Client: The target is a YCII-related domain-containing protein from Actinoplanes.

Target sequence: MYLMISTYRAPLEQVDEARTAHLAFVDELQRAGVLVSAGRQDPPVGGILLLDVESEARAHELLADDPYVRQGLADYAATGWLPTRGVLADWKSPTA

Starting antibody Fv: VH: EVQLVESGGGLIQPGGSLRLSCAASGLTVSNYRMSWVRQAPGKGLEWVSVINLLGNTNYADSVKGRFTISRDNSKNTLYLQMNSLRAEDTAVYYCARLGFTDSSWGQGTLVTVSS VL: DIQMTQSPSSLSASVGDRVTITCQASQDVEILLNWYQQKPGKAPKLLIYDAKKLQTGVPSRFSGSGSGTDFTFTISSLQPEDIATYYCQQLKEPPLTFGQGTRLEIK

Predicted starting complex, target first:
């Protein structure tokens, strides 16, 4: 799994103007079965997407089409993660 | 520069089959939601099919069960397999990336279904 | 499926006129609505995304407004090069349906 942490590159008000399109993009990732979880950071300096994909490179490729990335409003950093405890340790892709 | 180049259009009889190809450059087809959109002569745009990042597909009701969208990532190419063709399938077929904030379109390829 | 209905289906106007085209969705699409221009023999070109945002290189005489189910596309001062057919498209969910189009002509 890849923990994709975004950092906003614009004021929150400007980021929020693209949020509807961003959330529609996240819904597509969910329908495709690659999204384990998503949320906004608290405080709201970025977002977090947990993706079930085979590599860090693939995670970045999928997120290149994020409206936040397309409009220069956010950048993603990736951290690989193997859940060993908690509710996500038993997570299975909805499309698998 | 993104280029999408459709090919494989032509004249076919009703009940026939045809495969359209869309060769992409400047864009990796596996990274995007890719669509086919058609336009009958003198008519509006009709969305036909989509393949998403993981290869999941969706179709307009008018083509379900007859058309199949696919891609070959090694050739960076999108396909539309059209079976059981009907006169109402006569159209220019566009390959497109229909993004939330931008779009890329090919020039289209004409499919004519006529006896 | 979400149906998109444009009005009017055709329109004649003079150079310099304000032109207004409407698009109605059968379900709430929020702001996930794009406007395209298509000139004869050419592929469509994206003008407006997210209901109101101009794509790079699109002249400021083009604008869009609305949210939910009712959307408006406006040309503030019609130019000769604006002769085309205009389409709305929803991007809320597949099938990513288009309106039936509005053919715009110069009187």
């Amino acid at each position: 799994m890849y923990l994709m942490i975004s950092t906003y590159r614009a004021p929150l008000e400007q980021v929020d103007e693209a949020r509807t399109a961003h959330l529609a993009f996240v819904d597509e990732l969910q329908r495709a079965g690659v999204l384990v979880s998503a949320g906004r950071q608290d405080p709201p300096v970025g977002g977090i997407l947990l993706l079930d994909v085979e590599s860090e490179a693939r995670a970045h490729e999928l997120l290149a089409d994020d409206p936040y990335v397309r409009q220069g409003l956010a950048d993603y950093a990736a951290t690989g993660w193997l859940p060993t405890r908690g509710v996500l340790a038993d997570w299975k892709s909805p499309t698998a | 520069e993104v280029q999408l180049v459709e090919s494989g259009g032509g004249l076919i009889q009703p009940g026939g089959s045809l495969r359209l190809s869309c060769a992409a450059s400047g864009l990796t087809v596996s990274n995007y939601r890719m669509s086919w959109v058609r336009q009958a002569p003198g008519k509006g745009l009709e969305w036909v099919s989509v393949i998403n990042l993981l290869g999941n597909t969706n179709y307009a009701d008018s083509v379900k069960g007859r058309f199949t969208i696919s891609r070959d990532n090694s050739k960076n190419t999108l396909y539309l397999q059209m079976n059981s063709l009907r006169a109402e399938d006569t159209a220019v077929y566009y390959c497109a990336r229909l993004g939330f904030t931008d779009s890329s379109w090919g020039q289209g390829t004409l499919v004519t279904v006529s006896s | 499926d979400i149906q998109m209905t444009q009005s009017p289906s055709s329109l004649s106007a003079s150079v310099g006129d304000r032109v207004t085209i409407t698009c109605q969705a059968s379900q709430d699409v929020e702001i996930l609505l794009n406007w395209y221009q298509q000139k004869p023999g050419k592929a469509p070109k994206l003008l407006i995304y997210d209901a109101k945002k101009l794509q790079t290189g699109v002249p400021s005489r083009f604008s869009g407004s609305g949210s939910g189910t009712d959307f408006t596309f406006t040309i503030s001062s019609l130019q000769p090069e604006d002769i085309a057919t205009y389409y709305c498209q929803q991007l809320k969910e597949p099938p990513l349906t288009f309106g039936q189009g509005t053919r715009l002509e110069i009187k």

All structures and binding effects discussed here are computed, not measured.

Numbering each chain sequentially, with H: for heavy, L: for light and no prefix for the target, what do H:L53M and L:L32K do together?

Consultant: The variant is predicted to bind much more weakly. In the starting design, H:L53 in CDR-H2 rests against L62 and forms a backbone hydrogen bond to R58, while L:L32 in CDR-L1 covers T20, A21 and A24. The variant has no reliable placement on the target. Lysine probably suits that largely nonpolar patch poorly, but the two effects cannot be separated.

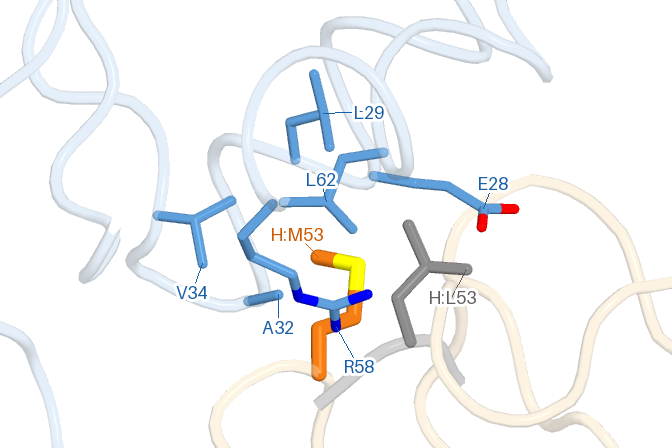
H:L53M near E28, L29, A32, V34, R58 and L62, with the old side chain gray, the new one orange and target residues blue. Dashes in these pictures mark polar contacts in a single prediction; the text follows the consensus of the predictions, so the two can differ.

Client: What about H:N31G, H:R33L and L:I31F?

Consultant: They give a large predicted loss. In CDR-H1, H:N31 hydrogen-bonds to R58 and H:R33 forms a salt bridge with E28, while L:I31 touches T20. Glycine and leucine cannot supply those polar side-chain interactions, which may be why no convincing complex emerges.

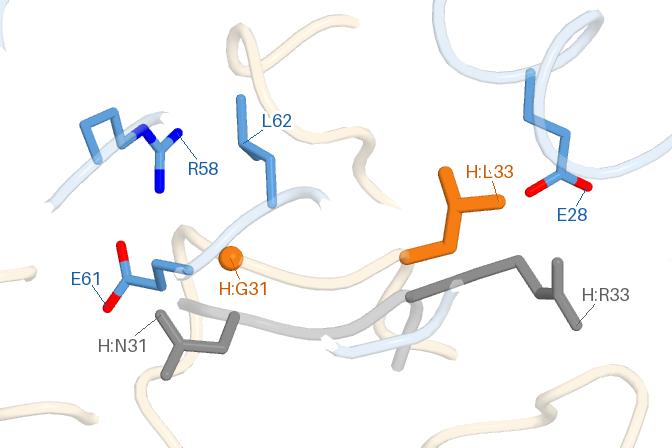
H:N31G and H:R33L with E28, R58, E61 and L62.

Client: And H:Y32A with H:L53R and L:L32V?

Consultant: This is expected to be a far weaker binder, and its position on the target is uncertain. It removes the ring lying against D65, puts a positive charge near R58 and shortens the side chain covering T20, A21 and A24. Any of these could contribute.

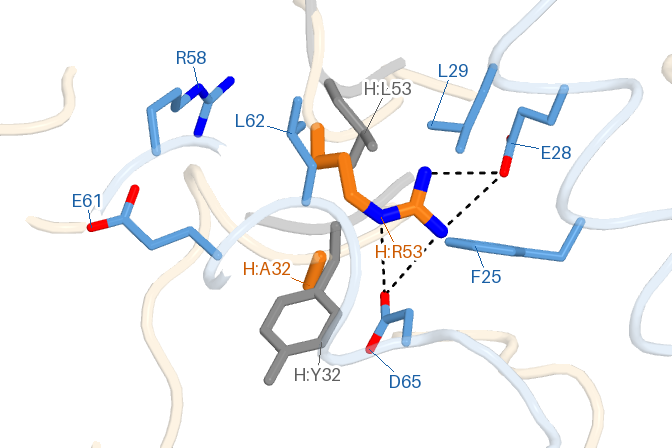
H:L53R and H:Y32A with F25, E28, L29, R58, E61, L62 and D65.

Client: How does H:N31D fare alongside H:L54F?

Consultant: The pair is predicted to bind more weakly, with no dependable binding mode. Aspartate might pair with R58, but it also brings a negative charge toward E61. H:L54 in CDR-H2 sits against A32 and V34, where phenylalanine may be too bulky.

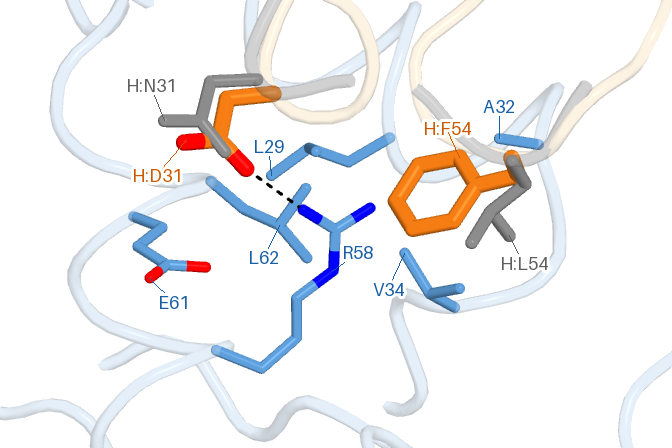
H:L54F and H:N31D with L29, A32, V34, R58, E61 and L62.

Client: What does H:S30R do on its own?

Consultant: Predicted binding is about the same, so it is not kept. The CDR-H1 serine makes a backbone hydrogen bond to R58. Arginine instead forms salt bridges with E54 and E61 while lying against the positive R58, so attraction and repulsion may roughly cancel.

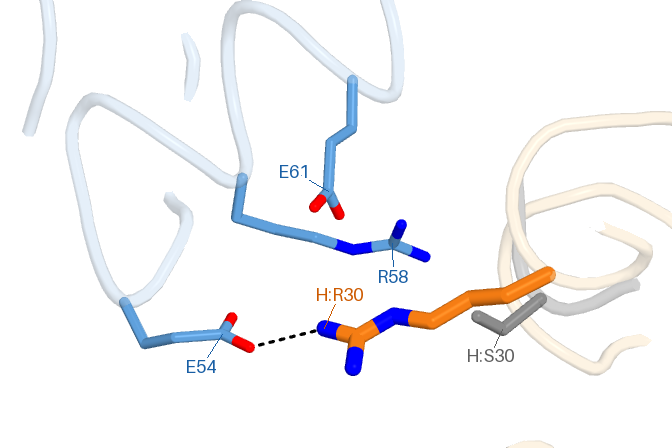
H:S30R with E54, R58 and E61.

Client: And L:L32I alone?

Consultant: It brings a large predicted loss. Leucine's fit over T20, A21 and A24 gives way to an unresolved complex. Isoleucine is equally large and similarly hydrophobic but branches closer to the backbone, which suggests that this helical surface needs a particular shape.

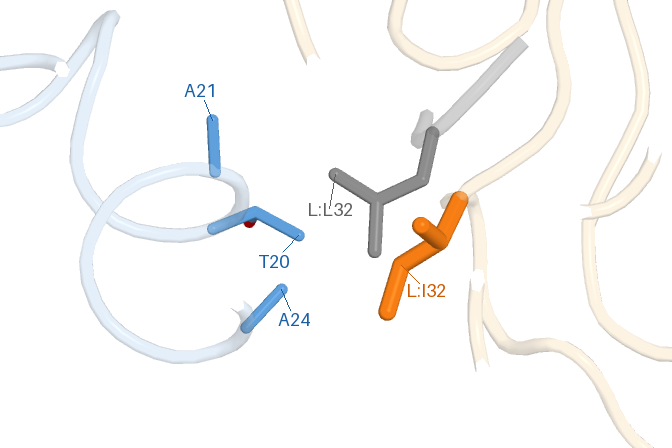
L:L32I with T20, A21 and A24.

Client: What happens with L:D50S?

Consultant: Predicted binding is essentially unchanged, and the starting design remains the running best. This CDR-L2 aspartate only grazes E17, A21 and Q71, and serine just brushes A21, so the position seems to contribute little.

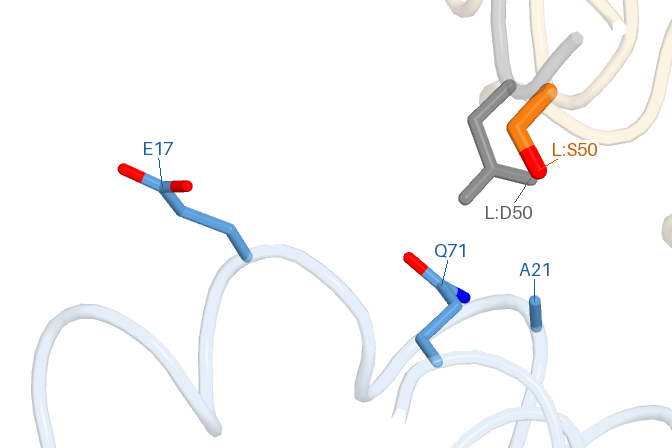
L:D50S with E17, A21 and Q71.

Client: How about H:L54T?

Consultant: It is predicted to bind more tightly and becomes the running best. Leucine offers only nonpolar contact with A32 and V34. Threonine gives up V34 but stays against A32 and hydrogen-bonds to its backbone. A small polar group appears to suit this spot, where a helix gives way to a loop.

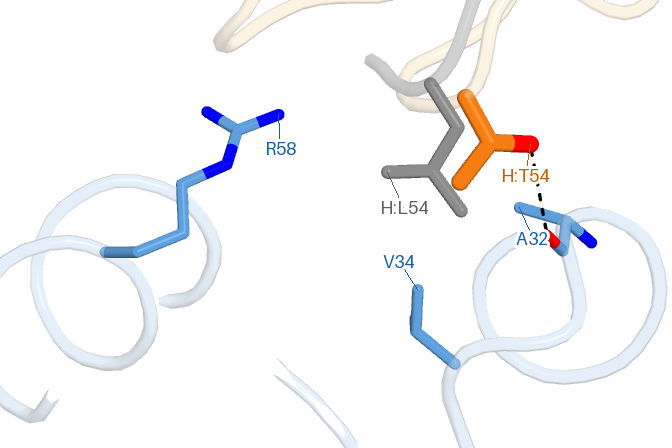
H:L54T with A32, V34 and R58.

Client: On that background, what do H:Y32T and L:I31V do?

Consultant: They give a predicted gain, and both join the running best. Where tyrosine leans on D65, threonine donates a hydrogen bond to it, a natural match for a carboxylate. Valine keeps isoleucine's contact with T20. The new bond is a plausible cause, though neither substitution is assessed alone.

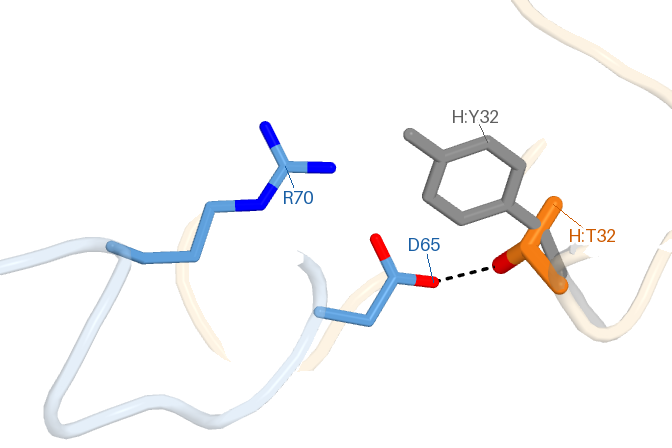
H:Y32T with D65 and R70.

Client: What about H:S30G, H:L53A and L:L32F together?

Consultant: The variant is expected to be a much weaker binder, with no trustworthy pose. In the running best, H:L53 reaches A32, V34 and L62, a span alanine is probably too short to cover. Glycine may also loosen the backbone that bonds to R58, and phenylalanine changes the shape facing T20, A21 and A24.

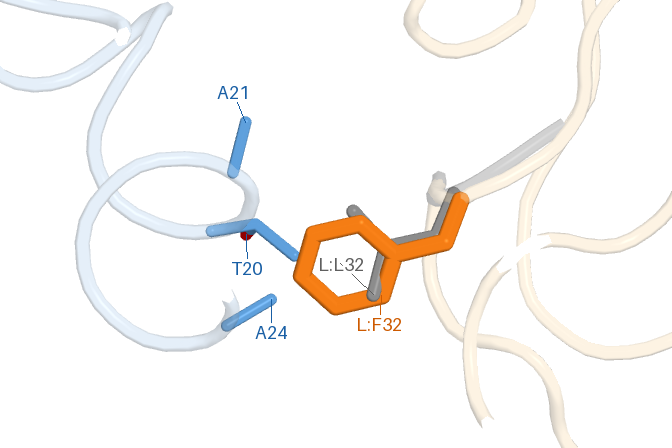
L:L32F, overlaid on the earlier design's pose, with T20, A21 and A24.

Client: And L:V31Q with L:K53S?

Consultant: That is a predicted loss. L:K53 in CDR-L2 hydrogen-bonds to Q71 and the backbone of E17, whereas serine makes no lasting contact, presumably for lack of reach. Glutamine only skims T20, where valine sits closely, and H:F100 in CDR-H3 loses contact with P67.

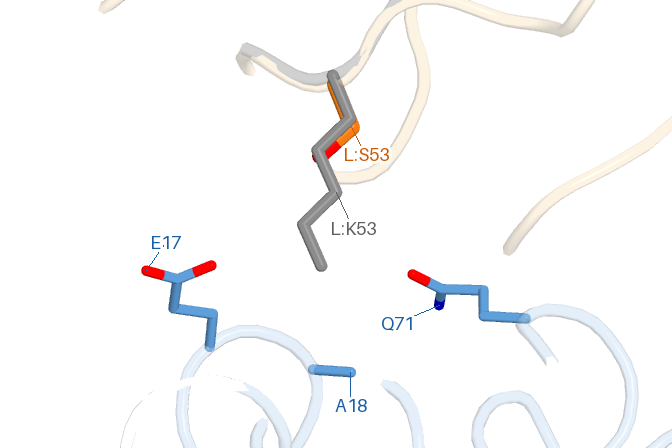
L:K53S with E17, A18 and Q71.

Client: What comes of H:N52L, H:D102T and L:E30Q?

Consultant: The combination is predicted to bind far more weakly. H:N52, scarcely touching A32, becomes a leucine against E28, and L:Q30 keeps the glutamate's contact with T20. In CDR-H3, threonine gives up the salt bridge from H:D102 to R70, and the one from H:R97 to D65 disappears too. Losing both charge pairs is a likely cause.

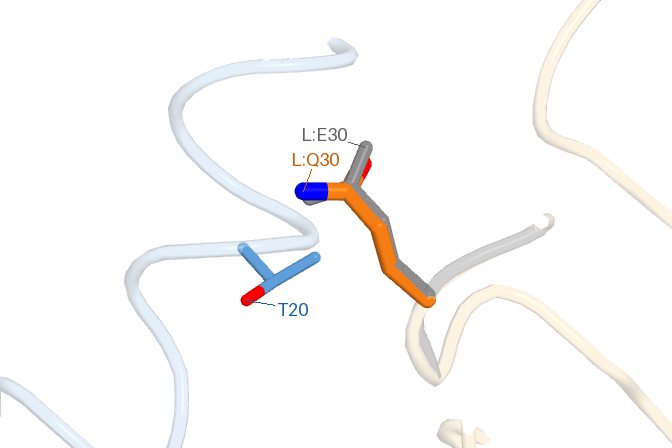
L:E30Q with T20.

Client: How do H:N52D, H:L53I and H:L98F fare?

Consultant: This variant is expected to be a stronger binder, and all three enter the running best. H:D52 now sits against A32. H:I53 drops V34 but retains A32, L62 and the backbone bond to R58. Position H:98 has no persistent target contact with either side chain. Elsewhere, H:F100 leaves E28 and H:R33 nears the like-charged R31. CDR-H2 may fit better, but the contacts do not clearly explain the gain.

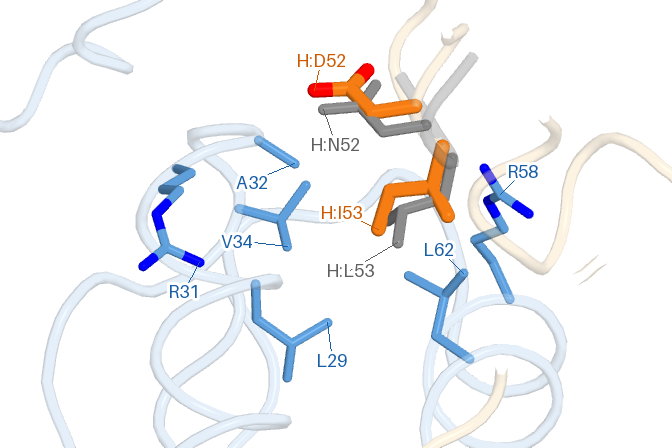
H:L53I and H:N52D with L29, R31, A32, V34, R58 and L62.

Client: What does L:E30K do?

Consultant: It causes a large predicted loss, and the antibody can no longer be placed with confidence. This CDR-L1 glutamate lies against T20 without a salt bridge to the target, so its contacts leave the effect unexplained. Reversing the charge may disturb the loop or the wider electrostatics.

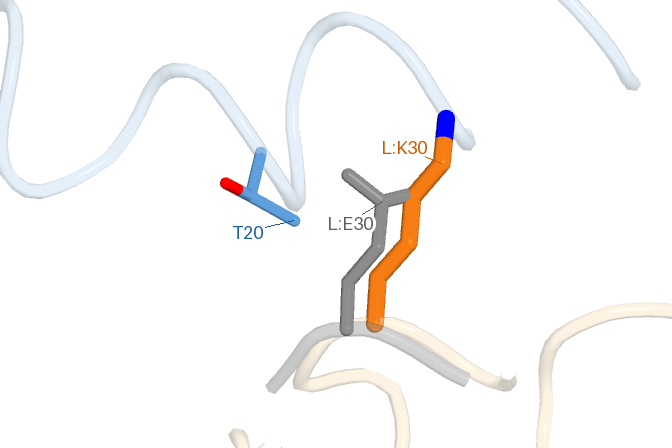
L:E30K, overlaid on the earlier design's pose, with T20.

Client: And H:N31M?

Consultant: It is predicted to bind much more weakly. Methionine spreads over R58, E61 and L62, but asparagine's hydrogen bond to R58 is gone, as is the backbone bond from H:S30. The extra packing apparently cannot replace those directed interactions.

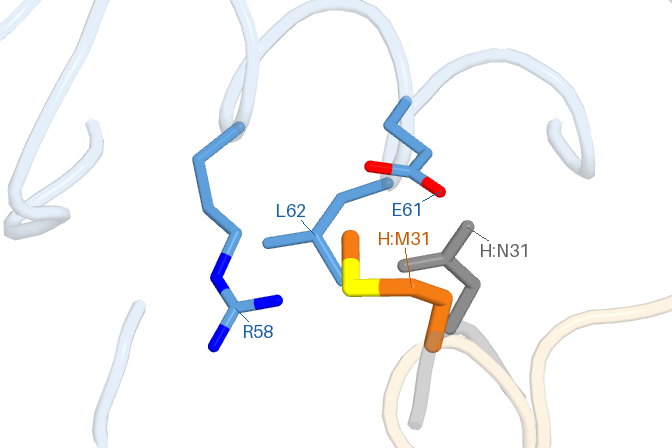
H:N31M with R58, E61 and L62.

Client: What if H:S30R and L:E30K are combined?

Consultant: The result is expected to be a far weaker binder, with no well-defined complex to show the fate of the R58 and T20 contacts. H:S30R is neutral in the starting design, while L:E30K alone gives a large predicted loss, so lysine is the likelier cause.

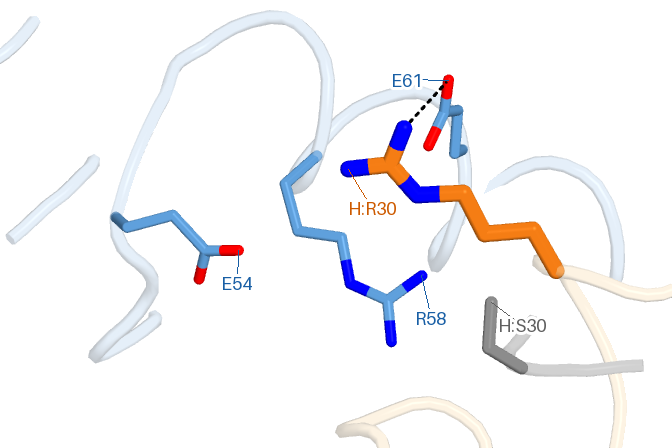
H:S30R with E54, R58 and E61.

Client: How about H:D102Y?

Consultant: That gives a large predicted loss. Tyrosine rests against R70 but cannot form aspartate's salt bridge. Together with the variant carrying threonine here, this suggests that R70 needs a negative partner.

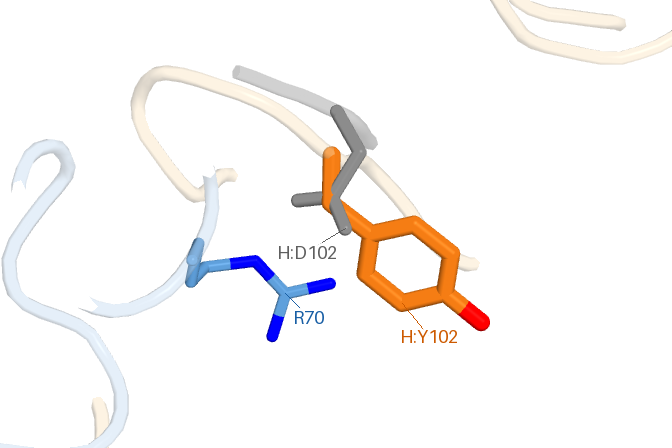
H:D102Y with R70.

Client: And L:L32F by itself?

Consultant: It is predicted to bind far more weakly. Phenylalanine keeps T20 and A24 but loses A21. Although H:F100 regains E28, the contacts of H:D52 with A32, H:T101 with Q71 and L:E30 with T20 all go. The ring seems to fit poorly enough to shift both chains.

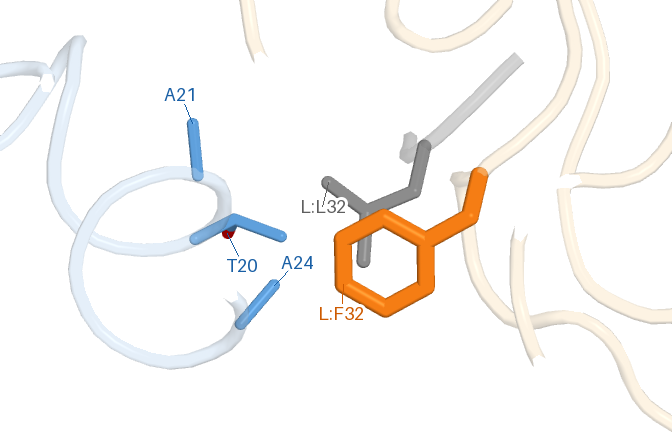
L:L32F with T20, A21 and A24.

Client: Which design is best overall?

Consultant: The one carrying H:Y32T, H:N52D, H:L53I, H:L54T, H:L98F and L:I31V. It is predicted to bind much more tightly than the start, with a confidently modelled interface.

Final sequence: VH: EVQLVESGGGLIQPGGSLRLSCAASGLTVSNTRMSWVRQAPGKGLEWVSVIDITGNTNYADSVKGRFTISRDNSKNTLYLQMNSLRAEDTAVYYCARFGFTDSSWGQGTLVTVSS VL: DIQMTQSPSSLSASVGDRVTITCQASQDVEVLLNWYQQKPGKAPKLLIYDAKKLQTGVPSRFSGSGSGTDFTFTISSLQPEDIATYYCQQLKEPPLTFGQGTRLEIK

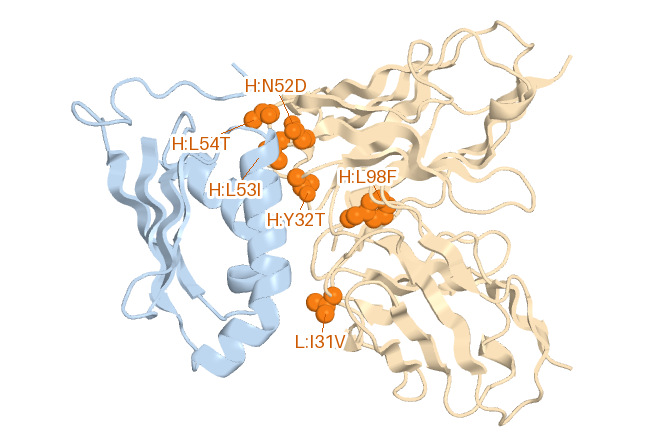
The whole final complex, with the target pale blue, the binder pale orange and side chains that differ from the start as orange spheres.

Client: So what does this target want from a binder?

Consultant: The predictions favor closely fitted nonpolar contacts supported by specific polar ones. Leucine at L:32 covers T20, A21 and A24, and even isoleucine is a poor replacement. Leucine or isoleucine at H:53 meets A32 and L62, with a small hydrogen-bonding threonine beside it at H:54. H:F100 lies on A24 and F25 in the final model, though it is never varied.

Among polar contacts, they favor aspartate at H:102 for R70 and asparagine at H:31 for R58. The final model also retains salt bridges from H:R33 to E28 and H:R97 to D65, and a bond from L:K53 to the backbone of E17, though none is tested alone. Threonine at H:32 and valine at L:31 are favored as a pair, but the threonine's bond to D65 is not evident in the final model.

H:30 and L:50 each tolerate the one replacement tried alone. The predictions argue against reshaping L:32, putting lysine at L:30, or trading the polar bonds to R58 and R70 for bulkier packing.